The target is a bacterial adenylate kinase.

Target sequence: MKNIKRIAVIGNAGSGKSTLTRQLHNILKLPVYHLDKYYWKPGWVPVDPLEYSQLHDMLCERDEWIMDGMNLRLLLTRIDAADMIIFLDIPRYKCLWRVIKRTLMNYGKERLDSPAGCPEGFSFAFLKFLKWVWKFKKYYKPRIYNYLKIEQDFQDKMREQNDFQPKEFYVLRSQKEIDEFLKTLKS

Starting minibinder: SKEELLEELKELEDLGQEDDEAYYESRHDPDAPEITDEDLAAARKIDRKLLRVYWRYKQERANQ

Computed backbone of the complex, before any changes:
């Protein structure tokens, strides 16, 4: 395997980004940064956008990382810095089901005295989030493909240059493809 | 210059749509606005300029 030090993992909620990131860490021993963890301060206070952007840029400058997250505003910074970019393009019905299942499993544990269908489990905020997961295909996926394409086109243009450092691109559309990809890393 | 292009990239990134912010707000705030087709059109306009500046920045960096 080529000397891979910086990996960007992107995908819809429910696509398995965090699971893949842990598997990559276990195989490659690269430090992990889950971008969602940097978005919130204690008490559900969002981080100032400039502060978040500066932290994101600083992390990208480190020698080794696996970053999992969708932060599309800053995605080109990650693509530019990465040695490998993995997009989990999982069908939206699977993403949606995984989100619902995960929420039900966690919610039921904390609400032993409440019936299923309690407002907290299916609040309007949660329903809006499910719409986001469904709309990902129309609103985010084509833009992600455009961001990947511009970098792939640049790689093609520069292929014959001295000191060219190729990047690896993976668009994985199923668990089978993810499993096959992981086997190529285990040599 | 490479430095001027990098500054322009950062400015465009700041002006871009905050898809992750919409994602986080929808998970937490029931009053968060939904993403509309109009929002998408605005985001695509910014994306087109961002990608053009990104290409030029990569080209200038490679020429050094």
């Amino acid at each position: 395997m080529k000397n891979i030090k910086r990996i960007a993992v992107i995908g819809n909620a429910g696509s398995g980004k965090s699971t893949l990131t842990r598997q990559l860490h276990n195989i490659l021993k690269l430090p992990v940064y889950h971008l969602d963890k940097y978005y919130w301060k204690p008490g559900w206070v969002p981080v100032d956008p400039l502060e978040y952007s500066q932290l994101h840029d600083m992390l990208c400058e480190r020698d080794e990382w696996i970053m999992d997250g969708m932060n599309l505003r800053l995605l080109l910074t990650r693509i530019d810095a990465a040695d490998m970019i993995i997009f989990l393009d999982i069908p939206r019905y699977k993403c949606l089901w995984r989100v619902i299942k995960r929420t039900l499993m966690n919610y039921g544990k904390e609400r032993l005295d409440s019936p299923a269908g309690c407002p907290e489990g299916f609040s309007f905020a949660f329903l809006k989030f499910l719409k986001w997961v469904w709309k990902f295909k129309k609103y985010y996926k084509p833009r992600i493909y455009n961001y990947l394409k511009i970098e792939q086109d640049f790689q093609d243009k520069m292929r014959e240059q001295n000191d060219f450092q190729p990047k690896e691109f993976y668009v994985l559309r199923s668990q089978k493809e993810i499993d096959e990809f992981l086997k190529t890393l285990k040599s | 210059s490479k430095e001027e292009l990098l500054e322009e990239l950062k400015e465009l990134e700041d002006l871009g749509q905050e898809d992750d912010e919409a994602y986080y707000e929808s998970r937490h705030d029931p009053d968060a606005p939904e993403i509309t087709d109009e929002d998408l059109a605005a985001a695509r306009k910014i994306d087109r300029k961002l990608l053009r500046v990104y290409w030029r920045y990569k080209q200038e960096r490679a020429n050094q």

Nothing here rests on measurement: every structure and outcome is a computed prediction.

## Step 1: positions 17 and 54

The binder's first replacements are glutamine 17 to aspartate and tyrosine 54 to methionine. Gln17 grazes target Arg73; Tyr54 lies against target Leu76, Asp80, Ile150 and Glu151, hydrogen-bonding to the last.

The predicted grip loosens sharply, and the starting design remains the incumbent, the best so far. No reliable pose emerges. Losing the well-embedded tyrosine is the likelier cause, though the pair cannot be separated.

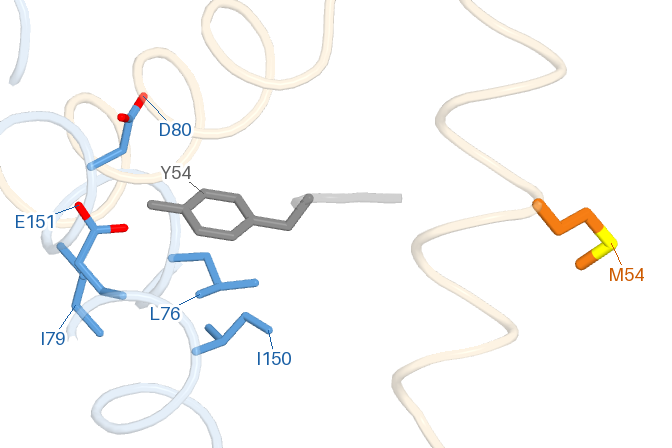
Tyrosine 54 to methionine, overlaid on the earlier pose, with the old side chain gray, the new orange, and target Leu76, Asp80, Ile150 and Glu151 blue. Throughout, dashed lines are the polar contacts of just the one model drawn; the discussion ignores those that don't recur across predictions.

## Step 2: positions 40 and 58

Next come leucine 40 to methionine and lysine 58 to glutamate. Leu40 touches target Tyr139; Lys58 forms salt bridges with target Asp80 and Glu151.

With both in place, predicted binding falls steeply. The variant cannot be placed with confidence, plausibly because Glu58 would face two like charges.

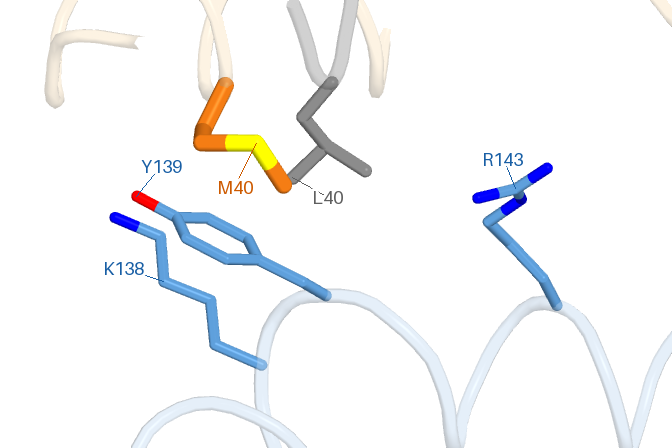
Leucine 40 to methionine, overlaid on the earlier pose near target Lys138, Tyr139 and Arg143.

## Step 3: positions 21, 23 and 24

This step changes glutamate 21 to aspartate, tyrosine 23 to alanine and tyrosine 24 to isoleucine. Glu21 brushes target Tyr39 and Pro49, Tyr23 meets target Trp132, and Tyr24 meets target Tyr39 and Trp40.

The computed binding verdict is steady, so the incumbent stays. Asp21, Ala23 and Ile24 contact target Tyr39, Trp132 and Trp40 respectively, perhaps covering this aromatic patch well enough.

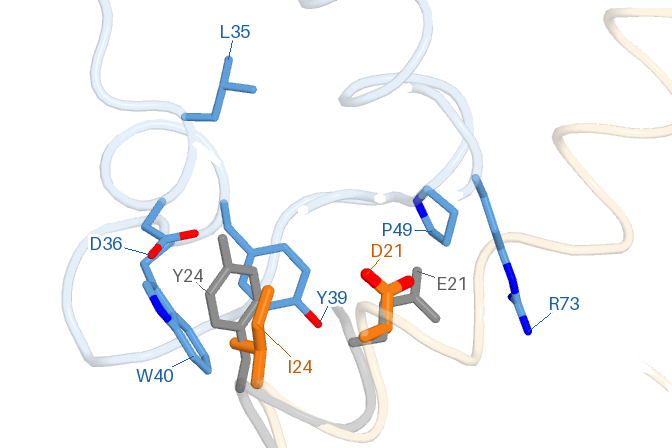
Glutamate 21 to aspartate and tyrosine 24 to isoleucine, near target Tyr39 and Trp40.

## Step 4: positions 29 and 44

Aspartate 29 to leucine accompanies arginine 44 to lysine. The old residues only skim target Ala125 and Lys138, respectively.

For this pair, predicted binding improves, giving a new incumbent. Leu29 rests on target Trp40, while Lys44 has no lasting contact. Binder Asp19 and Asp20 gain hydrogen bonds to the target's Leu72 backbone and Tyr52. Leucine suits an aromatic face, but either replacement could be responsible.

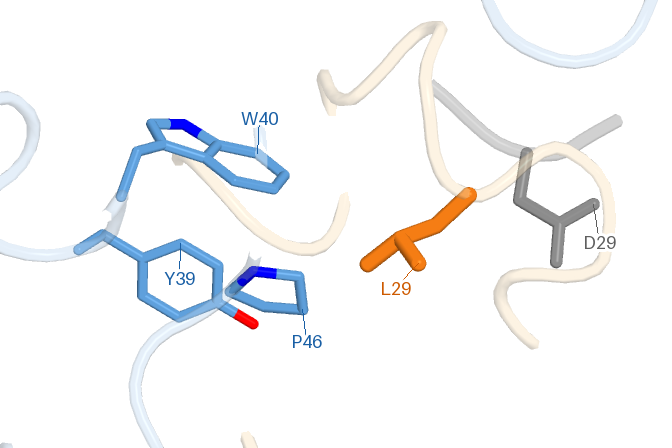
Aspartate 29 to leucine, near target Tyr39, Trp40 and Pro46.

## Step 5: positions 43 and 51

The second helix receives alanine 43 to glycine and leucine 51 to phenylalanine. Ala43 grazes target Arg143; Leu51 nestles among target Leu76, Tyr147 and Ile150.

Our model suggests the pair greatly hinders recognition. Phe51 keeps those partners and adds target Asn146, but the pose shifts and binder Asp20 loses hydrogen bonds. Glycine may weaken the helix, with the bulkier ring possibly contributing.

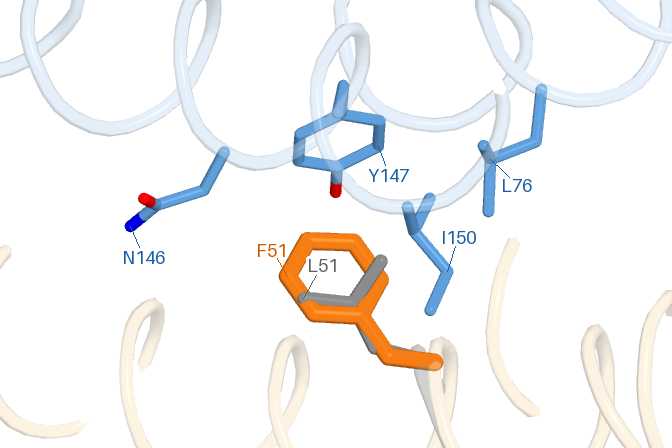
Leucine 51 to phenylalanine, near target Leu76, Asn146, Tyr147 and Ile150.

## Step 6: positions 28 and 59

Histidine 28 to tyrosine comes with glutamine 59 to isoleucine. His28, in the loop, leans on target Trp44; Gln59 skims target Phe154 and Lys157.

The modelled grip loosens greatly. The binder docks differently, with Tyr28 on target Arg102 and Asn106, and Ile59 on target Ile150. A new hydrophobic group at 59 might encourage this rearrangement.

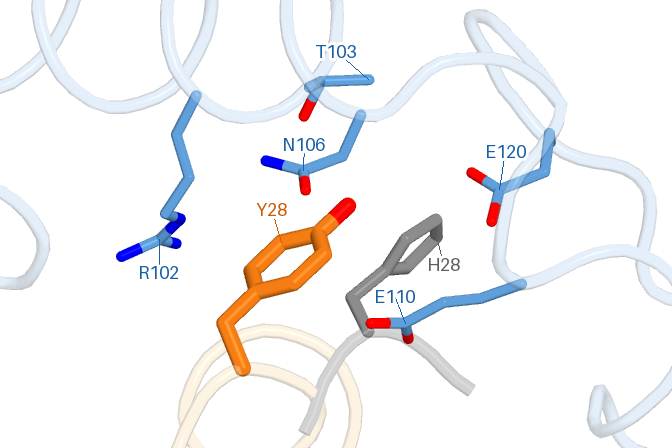
Histidine 28 to tyrosine near target Arg102 and Asn106, with the old binder overlaid on the new pose.

## Step 7: positions 23, 54 and 58

The replacements are tyrosine 23 to phenylalanine, tyrosine 54 to phenylalanine and lysine 58 to histidine. Tyr23 touches target Tyr39, Tyr54 hydrogen-bonds to target Glu151, and Lys58 pairs with target Asp80 and Glu151.

With these in place, predicted binding drops sharply, leaving no dependable pose. Removing a hydroxyl and a reliable positive charge probably deprives the target's acidic patch of partners.

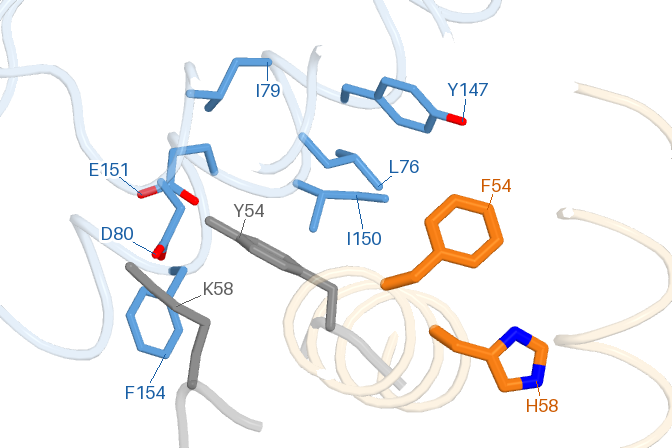
Tyrosine 54 to phenylalanine and lysine 58 to histidine, near target Asp80, Glu151 and Phe154.

## Step 8: positions 25 and 36

Glutamate 25 to arginine joins threonine 36 to proline. Glu25 pairs with target Arg102 and touches target Phe129; Thr36 grazes target Tyr139.

The computed verdict is that binding worsens. Arg25 pairs with target Asp36 instead, Pro36 has no stable contact, and binder Glu34 loses its salt bridge to target Lys135. Charge reversal or a stiffened loop could explain the decline.

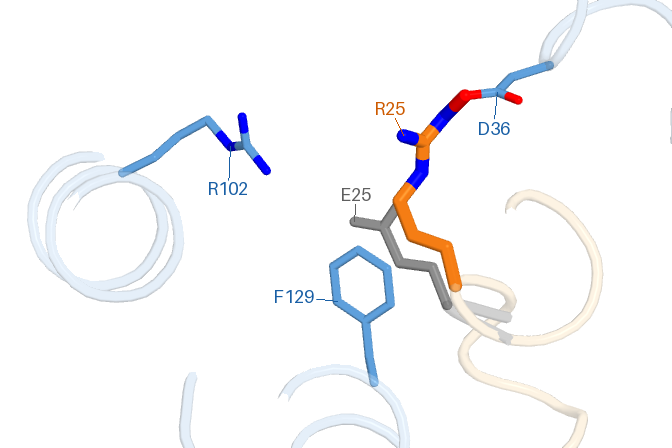
Glutamate 25 to arginine, near target Asp36, Arg102 and Phe129.

## Step 9: positions 13, 25 and 40

This step changes glutamate 13 to aspartate, glutamate 25 to methionine and leucine 40 to valine. Glu13 touches target Leu74 and hydrogen-bonds to target Thr77, Glu25 pairs with target Arg102, and Leu40 contacts target Lys138 and Tyr139.

Here predicted binding suffers badly. Asp13 moves to target Arg73, Met25 only brushes target Trp40, and Val40 retains just Tyr139. Shorter reach and a lost salt bridge may add up.

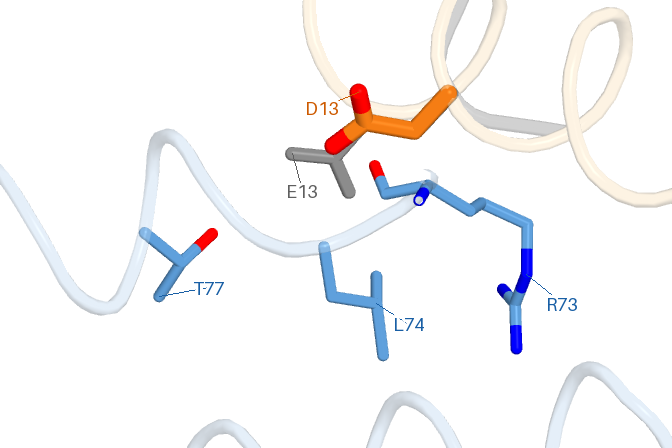
Glutamate 13 to aspartate, near target Arg73, Leu74 and Thr77.

## Step 10: positions 35 and 47

Isoleucine 35 to methionine accompanies aspartate 47 to isoleucine. Ile35 lies against target Tyr139 and Tyr140; Asp47 forms a salt bridge with target Arg143 and a hydrogen bond with target Tyr147.

Our model suggests recognition is severely hindered. There is no trustworthy pose to inspect, but isoleucine can make neither of Asp47's polar interactions, a likely cost.

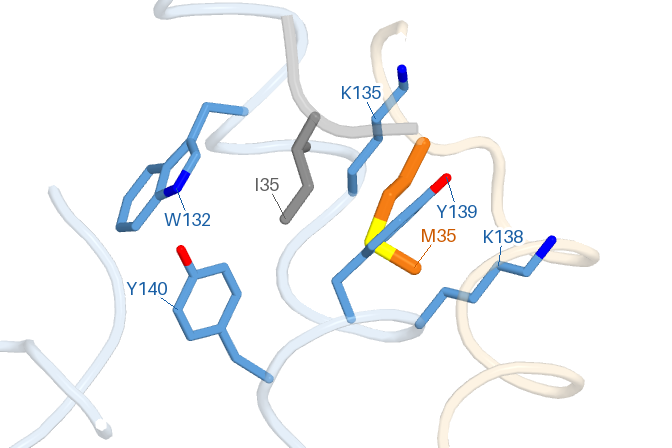
Isoleucine 35 to methionine, overlaid on the earlier pose near target Lys135, Tyr139 and Tyr140.

## Step 11: positions 16 and 51

Next are glycine 16 to aspartate and leucine 51 to threonine. Gly16 scarcely reaches target Arg73; Leu51 contacts target Leu76, Tyr147 and Ile150.

The predicted grip slackens greatly. The pose shifts, Asp16 pairs with target Arg143, and Thr51 loses Leu76. Small, polar threonine probably suits this hydrophobic patch poorly, though Asp16 may also pull the binder aside.

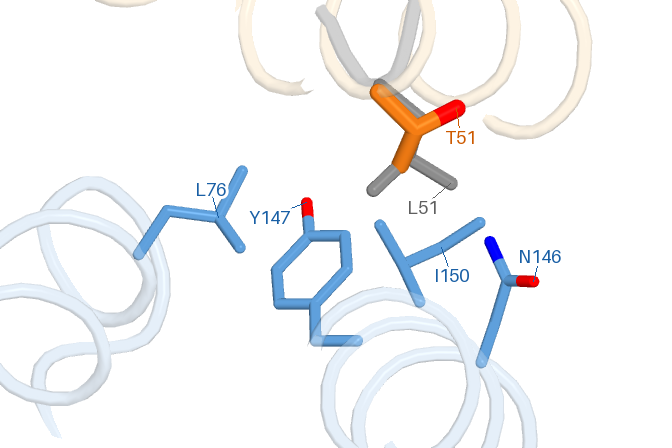
Leucine 51 to threonine, near target Leu76, Tyr147 and Ile150.

## Step 12: positions 47, 50 and 51

The second helix takes aspartate 47 to asparagine, leucine 50 to tyrosine and leucine 51 to phenylalanine. Asp47 pairs with target Arg143; both leucines touch target Leu76 and Tyr147.

With all three in place, modelled binding falls steeply. In a different pose, Asn47 and Tyr50 lack stable contacts, while Phe51 meets target Leu76, Thr77 and Asp80. Lost charge and crowding by adjacent rings are both plausible causes.

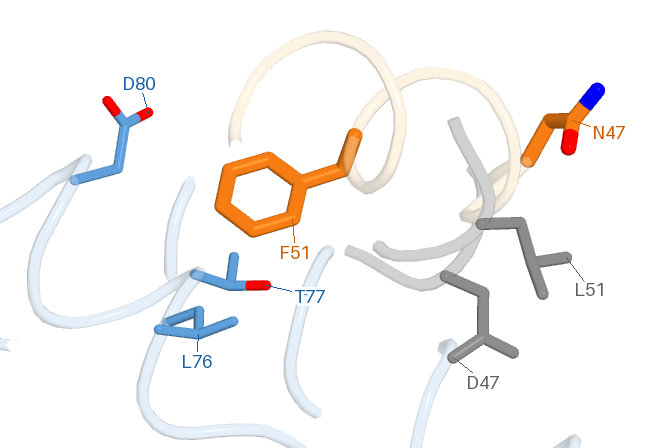
Leucine 51 to phenylalanine and aspartate 47 to asparagine, with target Leu76, Thr77 and Asp80, the old binder overlaid on the new pose.

## Step 13: positions 2, 16 and 28

The replacements are lysine 2 to valine, glycine 16 to leucine and histidine 28 to tyrosine. Lys2 has no lasting target contact, Gly16 grazes target Arg73, and His28 touches target Trp44.

The computed binding verdict is improvement, and this variant becomes the incumbent. Val2 stays uninvolved, Leu16 lies against Arg73, and Tyr28 spans target Trp40 and Trp44. Added packing at 16, 28 or both probably helps. Tyr28 also appears in step 6, so accompanying replacements evidently matter.

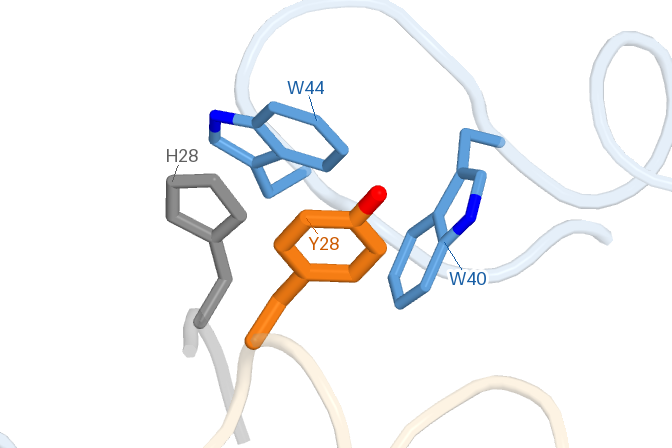
Histidine 28 to tyrosine near target Trp40 and Trp44, with the old binder overlaid on the new pose.

## Step 14: positions 13, 27 and 51

This step changes glutamate 13 to glutamine, arginine 27 to alanine and leucine 51 to phenylalanine. Glu13 now only skims target Arg73, Leu74 and Thr77. Arg27 touches target Phe129 near the like-charged target Arg102, and Leu51 occupies its hydrophobic patch.

Predicted binding is essentially unaffected, and the incumbent stays. Gln13 hydrogen-bonds to Thr77, Ala27 grazes target Ala125, and Phe51 adds target Asn146, while binder Tyr23 and Tyr24 lose hydrogen bonds. Gains and losses may cancel; phenylalanine at 51 appears tolerable in this setting.

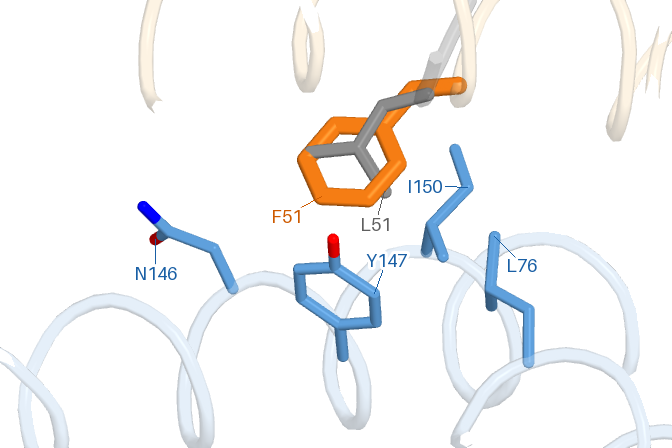
Leucine 51 to phenylalanine, near target Leu76, Asn146, Tyr147 and Ile150.

## Step 15: positions 27, 35 and 43

Arginine 27 to alanine returns with isoleucine 35 to tyrosine and alanine 43 to glycine. Arg27 touches target Phe129, and Ala43 grazes target Arg143. Ile35 contacts target Tyr139 and makes a backbone hydrogen bond with target Lys135.

Our model suggests the trio hinders recognition. Ala27 keeps Phe129 and Gly43 still grazes Arg143, but Tyr35 merely brushes Lys135. A dislodged loop or a glycine-weakened helix could be responsible.

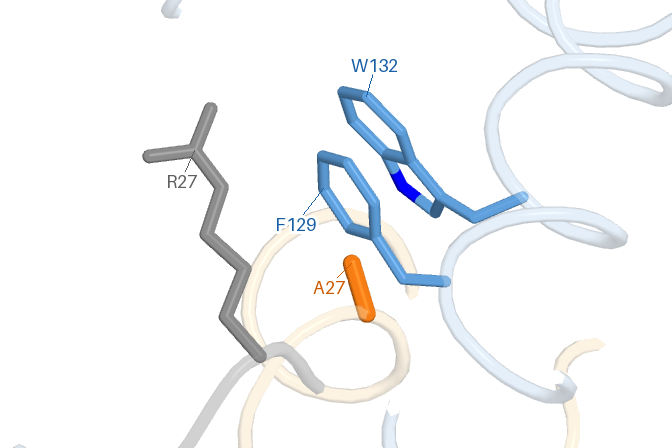
Arginine 27 to alanine near target Phe129 and Trp132, with the old binder overlaid on the new pose.

## Step 16: positions 26, 27 and 29

Next come serine 26 to alanine, arginine 27 to lysine and leucine 29 to aspartate. Ser26 touches target Lys128 and Phe129, Arg27 shares Phe129, and Leu29 meets target Trp40.

The predicted grip neither tightens nor loosens appreciably, so the incumbent stays. Ala26 and Lys27 preserve the packing, while Asp29 leaves Trp40. Either Leu29 matters less than step 4 suggests, or other replacements compensate.

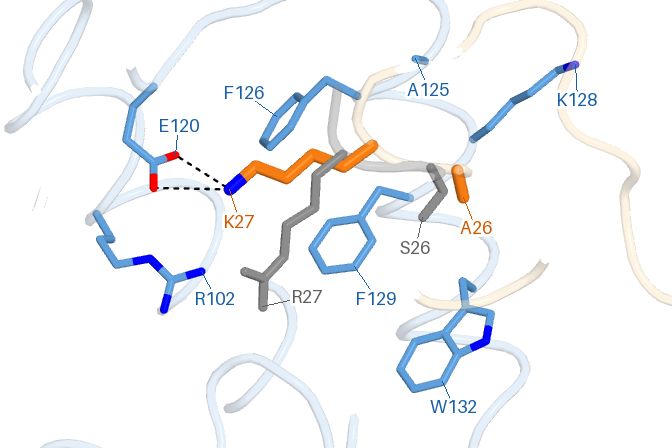
Arginine 27 to lysine and serine 26 to alanine, near target Arg102, Lys128 and Phe129.

## Step 17: positions 47 and 59

Aspartate 47 to glutamate accompanies glutamine 59 to glutamate. Asp47 engages target Arg143 and Tyr147; Gln59 skims target Phe154 and Lys157.

With both in place, predicted binding stays about level, and neither is kept. Glu47 preserves the Arg143 salt bridge and hydrogen-bonds to target Asn146, suggesting that charge matters more than length here. Glu59 pairs with Lys157, but binder Leu51 loses target Leu76, perhaps offsetting that gain.

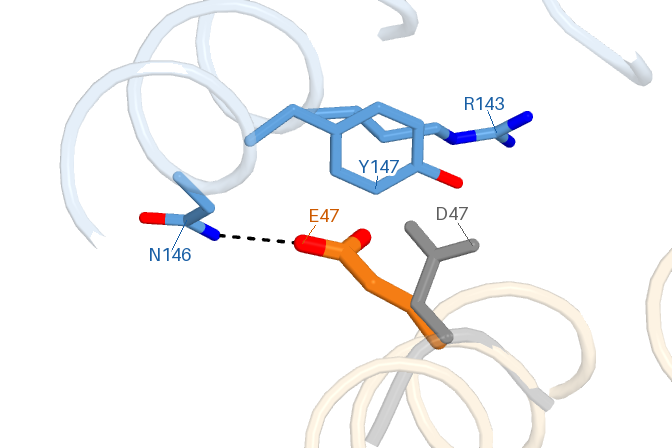
Aspartate 47 to glutamate, near target Arg143, Asn146 and Tyr147.

## The design and its lessons

The best design comes from step 13. It carries lysine 2 to valine, glycine 16 to leucine, histidine 28 to tyrosine, aspartate 29 to leucine and arginine 44 to lysine. Its interface is confidently modelled, and it is predicted to bind better than the start.

Final sequence: SVEELLEELKELEDLLQEDDEAYYESRYLPDAPEITDEDLAAAKKIDRKLLRVYWRYKQERANQ

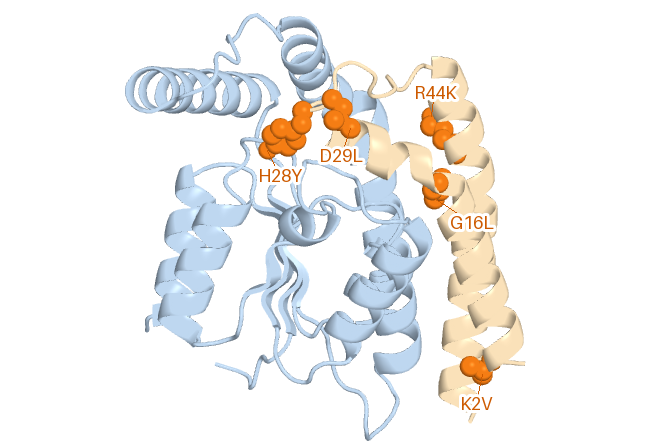
The final complex, target pale blue and binder pale orange, with side chains that differ from the start as orange spheres.

Because replacements always come in groups, each position's preference is an inference. Along the binder's second helix, the predictions favor an acid at 47 facing target Arg143, and leucines at 50 and 51 on the patch formed by target Leu76, Tyr147 and Ile150. They also favor keeping Tyr54 and Lys58 against target Asp80 and Glu151.

In the first helix and loop, they favor leucine at 16 against target Arg73, an aromatic ring at 28 on target Trp40 and Trp44, and isoleucine at 35 on target Tyr139. Binder positions 27 and 29 seem more forgiving.

The predictions argue against removing the charge at 47 or the positive charge at 58, losing the tyrosine at 54, or placing glycine at 43. They also discourage a small polar residue at 51 and bulky rings at both 50 and 51.